Target, a DUF3757 domain-containing protein from Enterobacterales: MKKAFTFIAAAMLFSSNVHADQKEKDTEHCPQLDKITEVGTGVYRASGNNGEWIGTTQDALLKSNKIHSFNSASILQENSSSPMKFQNCSYNLGRGKQVQLRFTLNNSQDYTVKTVGKHWQKGPGPFGLTEYFCENTSPENCEFTIVK

Starting design, a 94-residue minibinder: VSEEDLRRAREMVEAFIRELASENVARFEVEVVQWGDNVLVKIEAWNPAGNRIPDWGSIDADTVVTPRGRVVLRRIVREILAAYESWVERLRRQ

Predicted complex (target, then binder):
Amino acid sequence: MKKAFTFIAAAMLFSSNVHADQKEKDTEHCPQLDKITEVGTGVYRASGNNGEWIGTTQDALLKSNKIHSFNSASILQENSSSPMKFQNCSYNLGRGKQVQLRFTLNNSQDYTVKTVGKHWQKGPGPFGLTEYFCENTSPENCEFTIVK
Amino acid sequence: VSEEDLRRAREMVEAFIRELASENVARFEVEVVQWGDNVLVKIEAWNPAGNRIPDWGSIDADTVVTPRGRVVLRRIVREILAAYESWVERLRRQ
Repeated sequence: MKKAFTFIAAAMLFSSNVHADQKEKDTEHCPQLDKITEVGTGVYRASGNNGEWIGTTQDALLKSNKIHSFNSASILQENSSSPMKFQNCSYNLGRGKQVQLRFTLNNSQDYTVKTVGKHWQKGPGPFGLTEYFCENTSPENCEFTIVK
Repeated sequence: VSEEDLRRAREMVEAFIRELASENVARFEVEVVQWGDNVLVKIEAWNPAGNRIPDWGSIDADTVVTPRGRVVLRRIVREILAAYESWVERLRRQ
């Protein structure tokens, strides 16, 4: 009888992903529609890389609504030297209703952001702020990095 | 929404800050403005050392004028104050 030793190859796969995991871990984007789950009537959730997306409709709803489309993402900045604060990813529910998903960093840490990619536009915002907005594109193109 | 609606929303937010804030909030200021289909709330807070941070929240314009608007505004204030407490603690460790 011959004894065969099987070695677990899983250890050889971990070293090749270090840089990709670090970059992806620091980058977030608005969740794709098929990644958003209604976990209660009017309550929507999705996983992020370093936190969770959650949004609750503000109207009382008798029935669940499906998310029909992505609307936009929004970031606000007080002035050019101030941190940028992520606001939400907004989705259309139909009948003129929307839900805004907000990102909560793991352990509920405070955070600021920087935009990533070419899909962000800049314009005047409320309170005399600067708004960076991402619209007319797929939600995964509305990328940002978490700034510590 | 009307100017009166915005004033009432601001007063509710101020009342909730007075109810919910810790001693880490030495001073605060609130602004409320309509922005499209939303009403935006800006809260500026100062710690006892005089460090300032602003933060923002959003409520649907259709909701702010209803009784549910009070529940939503209270939640917004609670979330902003929780983030503020985290920021103050981070400053202390520096």

The binder's three strands lay against a largely hydrophobic target patch including Leu76, Pro126, Phe127 and Leu129, bordered by Glu78 and Lys85. Its second helix reached the target loops bearing Gln58 and Asp110. All structures and effects reported here came from computational prediction rather than measurement.

Glu44→Thr, in the binder's second strand, left predicted potency about equal to that of the parent sequence, the best design so far. Glu44 had sat near the like-charged target Glu78, while threonine made no lasting contact. Any repulsion was apparently minor, and the mutation was not kept.

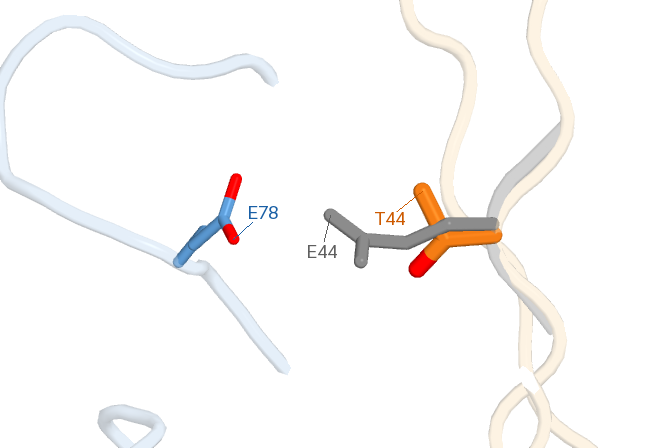
Glu44→Thr near target Glu78, with the old side chain in gray, the new one in orange and target residues in blue. These views use one predicted model apiece and draw its polar contacts as dashes; the text goes by what most predictions agree on, which may be fewer bonds.

With Glu31→Val/Ser58→Asn/Ser86→Asp, the binder was predicted to underperform the parent sequence. Val31 still rested against target Phe127, and binder position 58 remained at the fringe of the interface. In the second helix, Ser86 had hydrogen-bonded to target Asp110, a contact aspartate lost. Like charges may have been responsible, though no mutation was tested alone.

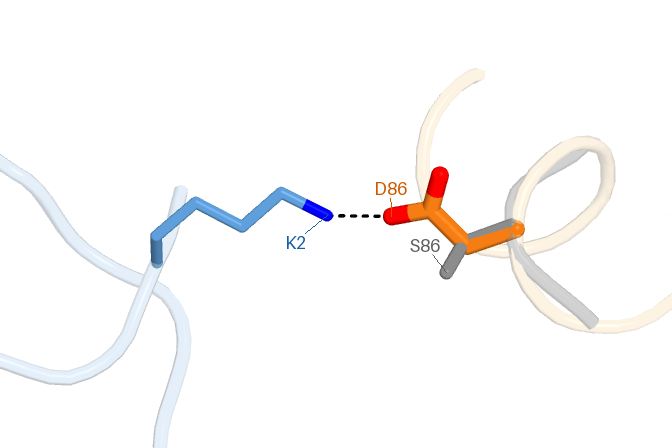
Ser86→Asp with target Lys2, the old binder superimposed on the new pose.

Ala83→Ser was predicted to engage the target better and became the parent sequence. In the second helix, alanine had only grazed target Asp110, whereas the serine hydroxyl hydrogen-bonded to it. A small donor plausibly suited this carboxylate. Binder Arg68 and Trp87 also gained contacts with target Ala60 and Thr112, respectively, although binder Arg90 lost its salt bridge to Asp110.

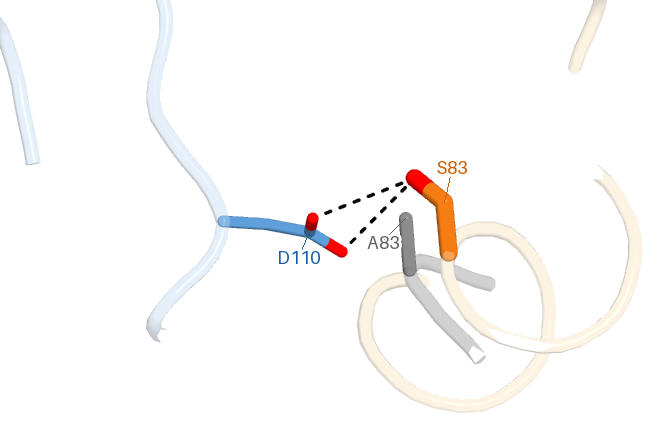
Ala83→Ser beside target Asp110.

Leu40→Val/Pro54→Val/Ser58→Phe made the binder far more potent in the prediction, and all three mutations were carried forward. Val40 kept leucine's contacts with target Pro126 and Phe127. In the third strand, Val54 settled against target Glu78, which proline had only brushed. Phe58 retained the backbone hydrogen bond to target Gln58 and added packing against target Leu76 and Gln87. The binder's Arg90 salt bridge returned as its Ser83 hydrogen bond disappeared. Fuller packing and a more regular strand without proline could both have helped, but their shares were unresolved.

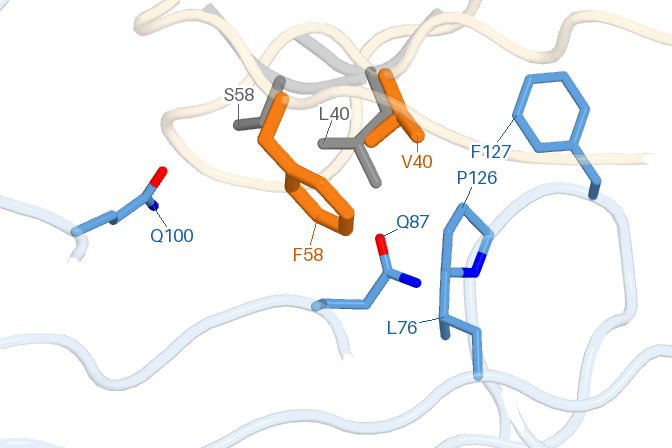
Ser58→Phe/Leu40→Val with target Leu76, Gln87, Gln100, Pro126 and Phe127.

With Arg68→Lys, the binder was expected to fall short of the parent sequence. From the second helix, arginine had hydrogen-bonded to the backbone of target Thr57 and Gln58 and leaned on target Ala60. Lysine only skimmed that loop. Since the charge was unchanged, the guanidinium's reach and multiple donors probably mattered.

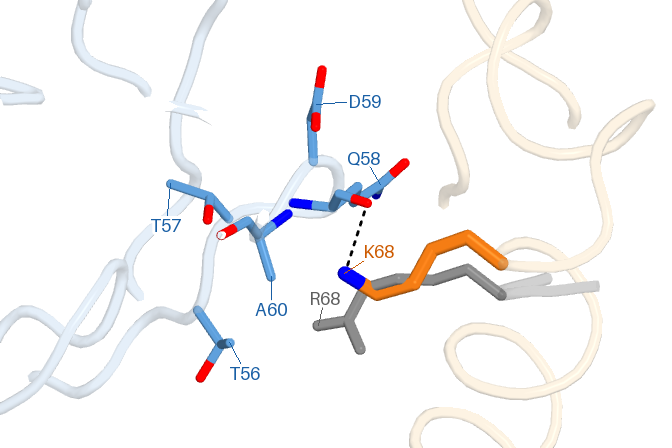
Arg68→Lys beside target residues Thr56 through Ala60.

Arg90→Glu weakened predicted engagement. It removed the salt bridge from the end of the second helix to target Asp110, and binder Ser86 lost its hold on that residue too. New contacts with target Gln87 and Ser108 did not compensate. Placing an acid near Asp110 may have cost more than the missing bridge alone.

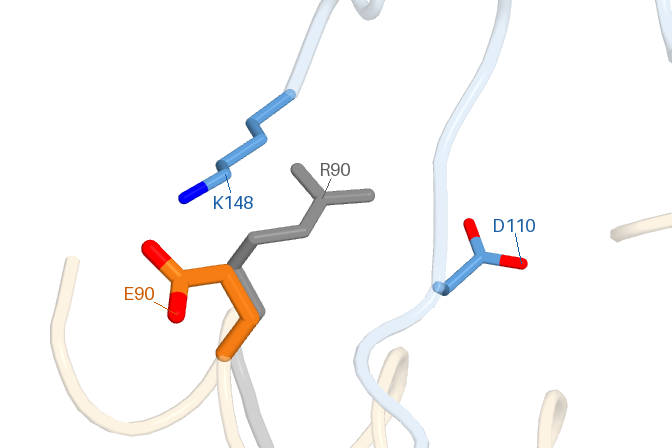
Arg90→Glu with target Asp110 and Lys148.

Lys42→Ile/Asp60→Asn/Trp87→Arg rendered the binder far less potent by prediction. Ile42 still touched target Phe127, Asn60 preserved the contacts with target Gln58, and Arg87 exchanged tryptophan's backbone hydrogen bond to target Asp110 for a salt bridge. Elsewhere, binder Trp56 slipped off target Glu78 and Phe127, and binder Ser86 lost its bond to Asp110. These indirect losses may have contributed, but the mutated residues' own contacts did little to explain the drop.

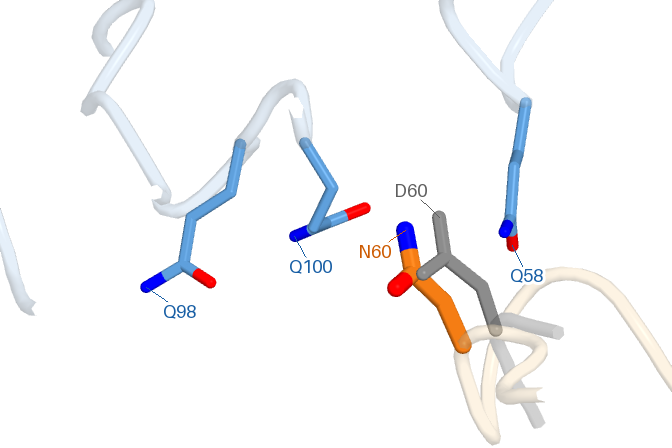
Asp60→Asn near target Gln58, Gln98 and Gln100.

With Ile53→Tyr, the modelled binder outperformed the parent sequence and replaced it. Isoleucine in the third strand had scarcely reached target Lys85, while the longer, hydroxyl-bearing tyrosine hydrogen-bonded to it. Binder Asp55 gained a hydrogen bond to target Gln87 and a salt bridge to target Arg102, and binder Asn38 bonded to target Gln100. This polar network seemingly outweighed the contacts lost along the target's Gln58 loop.

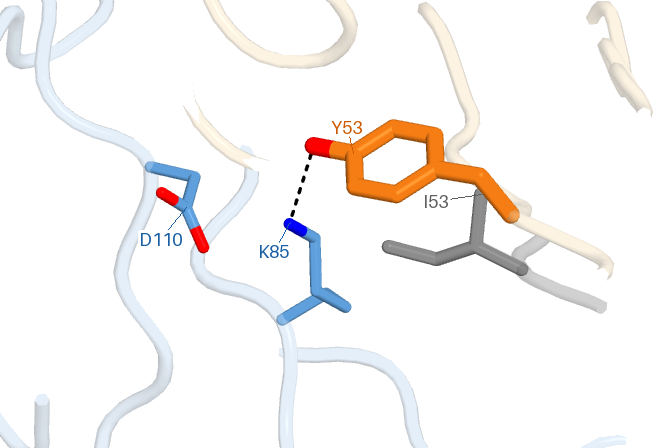
Ile53→Tyr with target Lys85 and Asp110.

With Ala82→Leu, the target was predicted to be engaged about as well as before, and the parent sequence stood. Both side chains made only glancing contact with target Ser108, so extra bulk at this helix position apparently found nothing to fill.

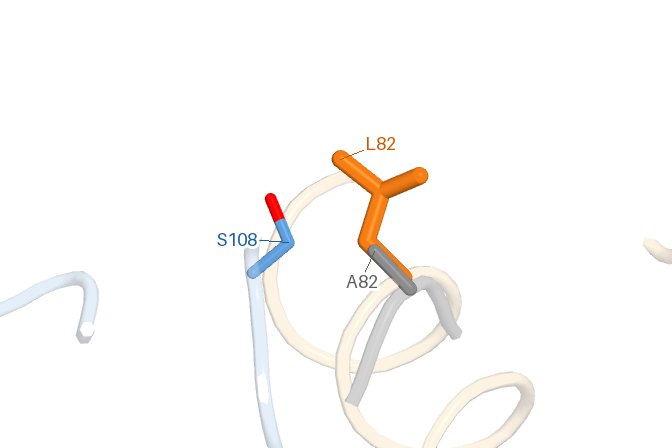
Ala82→Leu near target Ser108.

Glu31→Leu/Phe58→Val/Glu79→Lys sharply lowered predicted potency. Leu31 kept the contact with target Phe127, but Val58 no longer reached target Leu76 and Gln87. In the second helix, Lys79 replaced a salt bridge to target Arg102 with a like charge. Hydrogen bonds to target Gln87 and Gln100 also vanished. The shortened side chain and reversed charge were both plausible causes.

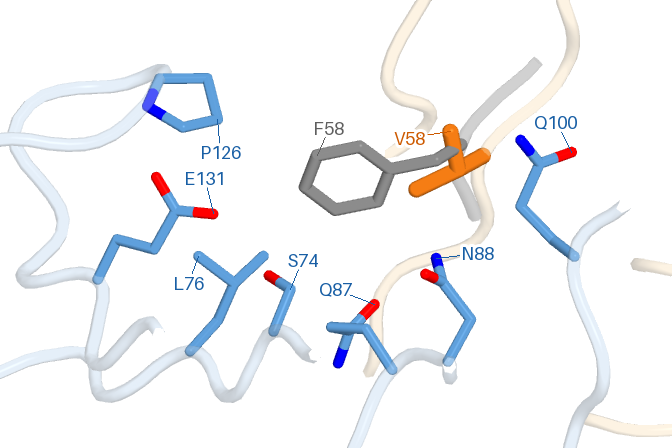
Phe58→Val with target Leu76, Gln87 and neighboring residues.

Carrying Lys42→Met/Arg52→Asn/Arg75→Ser, the binder was computed to trail the parent sequence. Met42 maintained contact with target Phe127. Asn52 gave up the third strand's salt bridge to target Glu78, and Ser75 lost the helix's contact with target Thr56. Hydrogen bonds to target Gln87, Gln100 and Arg102 were lost despite some gains elsewhere. Shortening both arginines may have loosened the interface edges, though neither change was isolated.

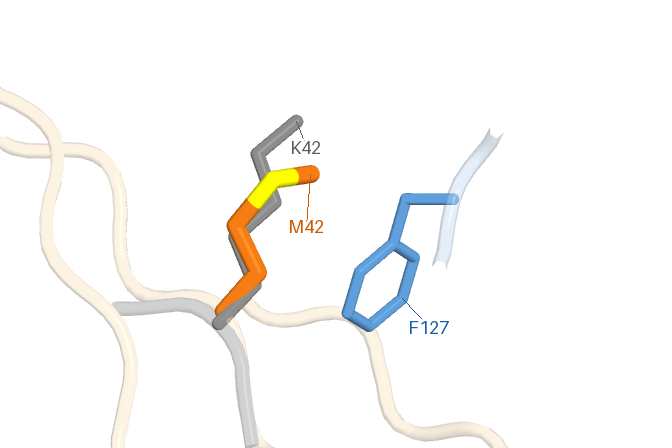
Lys42→Met against target Phe127.

With Trp35→Arg/Asp55→Asn/Trp56→Tyr, predicted engagement was about unchanged, and the set was not adopted. In the first strand, Arg35 kept tryptophan's packing against target Gly125 and Pro126, bonded to the Pro124 backbone and formed a salt bridge with target Glu131. Asn55 lost the links to target Gln87 and Arg102, while Tyr56 still covered target Leu76, Lys85, Phe127 and Leu129. Gains may have offset losses, with an aromatic ring preserving the central packing.

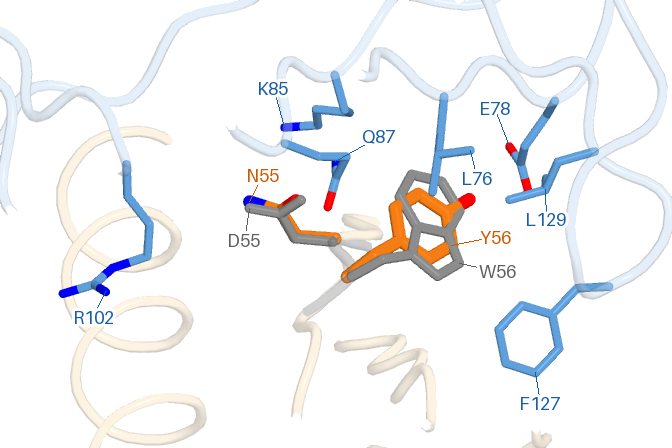
Trp56→Tyr/Asp55→Asn with target Leu76, Lys85, Gln87, Arg102, Phe127 and Leu129.

Lys42→Trp/Trp56→Gln/Asp60→His left the binder far less potent in the prediction. The pose changed, with Trp42 lying against target Leu76, Pro126 and Phe127. Gln56 hydrogen-bonded to target Asn88 but lost tryptophan's broad packing, and His60 moved from target Gln58 and Gln100 to residues 95–97. Removing the central ring while adding bulk nearby may have unseated the binder.

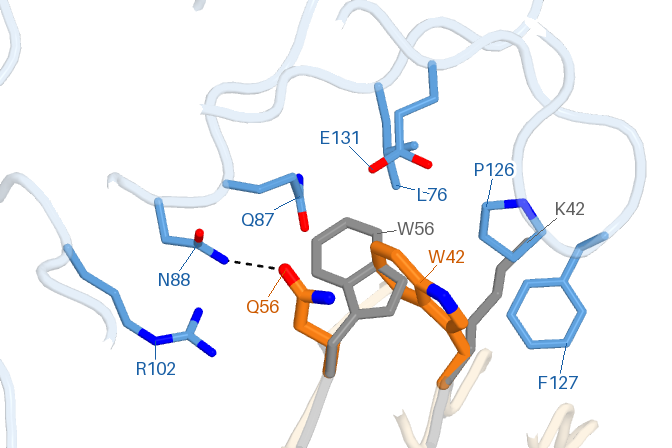
Trp56→Gln/Lys42→Trp with target Leu76, Asn88, Pro126 and Phe127, the old binder superimposed on the new pose.

With Arg75→Tyr, the binder was predicted to match the parent sequence, which was retained. Arginine had rested on target Thr56, whereas tyrosine lay against target Ile54 and hydrogen-bonded to its backbone. This looked like an even trade between long side chains, with no need for positive charge.

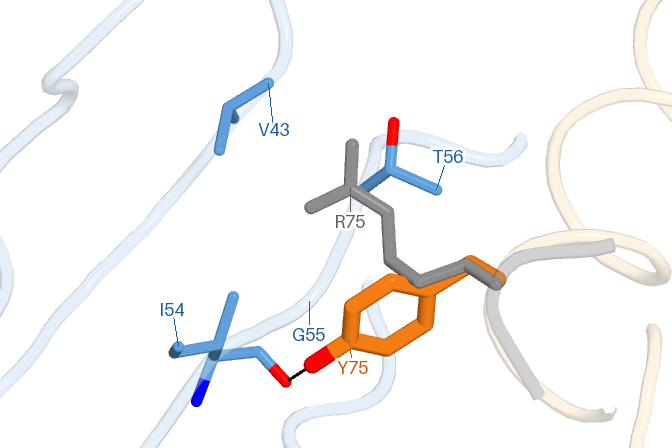
Arg75→Tyr with target Val43, Ile54, Gly55 and Thr56.

Asp55→Tyr/Gly57→Tyr/Phe58→Arg gave far poorer predicted engagement. Tyr55 still contacted target Arg102 but lost the salt bridge and the bond to target Gln87, while Tyr57 made little contact. Arg58 traded packing against target Leu76 and Gln87 for polar links to target Gln58, Ser74 and Glu131. Binder Asn38, Tyr53 and Trp56 also lost hydrogen bonds, suggesting that the added bulk disturbed the third strand's fit.

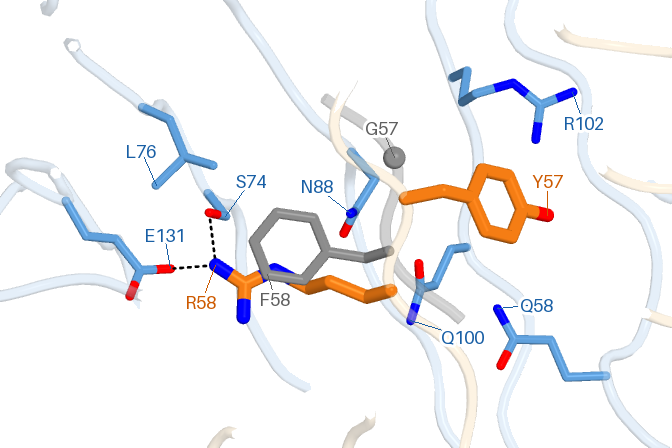
Phe58→Arg/Gly57→Tyr with target Gln58, Ser74, Leu76, Arg102 and Glu131.

Phe58→Gln left expected potency about the same and was not kept. Glutamine replaced the ring's packing against target Leu76 and Gln87 with hydrogen bonds to target Ser74 and Asn88. An aromatic residue was therefore dispensable here, perhaps because this part of the target offered both nonpolar surface and polar partners.

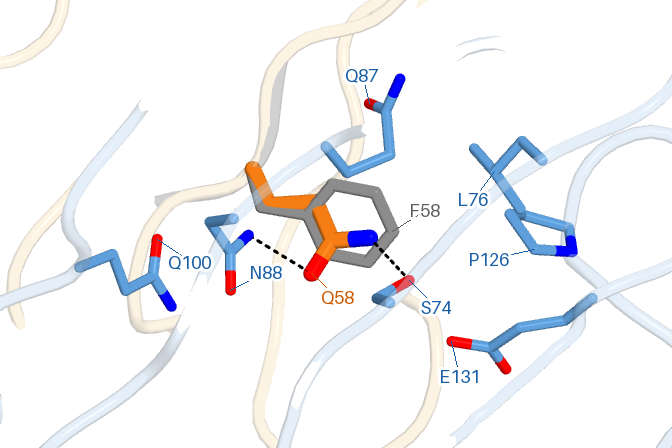
Phe58→Gln with target Ser74, Leu76, Gln87 and Asn88.

The best design combined Leu40→Val/Ile53→Tyr/Pro54→Val/Ser58→Phe/Ala83→Ser. It had a confidently modelled interface and was predicted to bind far better than the starting design.

Final sequence: VSEEDLRRAREMVEAFIRELASENVARFEVEVVQWGDNVVVKIEAWNPAGNRYVDWGFIDADTVVTPRGRVVLRRIVREILASYESWVERLRRQ

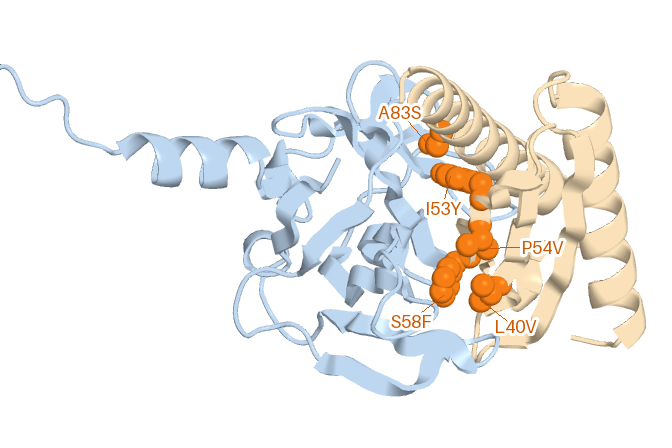
The final complex, with the target in pale blue, the binder in pale orange and side chains differing from the start as orange spheres.

The predictions favored an aromatic residue at binder position 56 over target Leu76, Phe127 and Leu129, flanked by binder positions 31, 33, 35, 40 and 42 around the target's Pro124–Phe127 stretch. Binder position 58 suited either phenylalanine for packing or glutamine for hydrogen bonding. Around this center, the favored design paired binder Tyr53 with target Lys85, binder Arg52 with target Glu78, and binder Asp55 and Glu79 with target Arg102. Arginine was preferred to lysine at binder position 68 beside the target's Gln58 loop, and target Asp110 was best met by binder Ser83, Ser86 and Arg90.

The predictions disfavored acids facing target Asp110, most clearly at binder position 90. On the weaker evidence of combined mutations, they also argued against positive charge at binder position 79, losing the ring at 56, valine at 58, shortening both Arg52 and Arg75, and crowding the third strand with several bulky residues.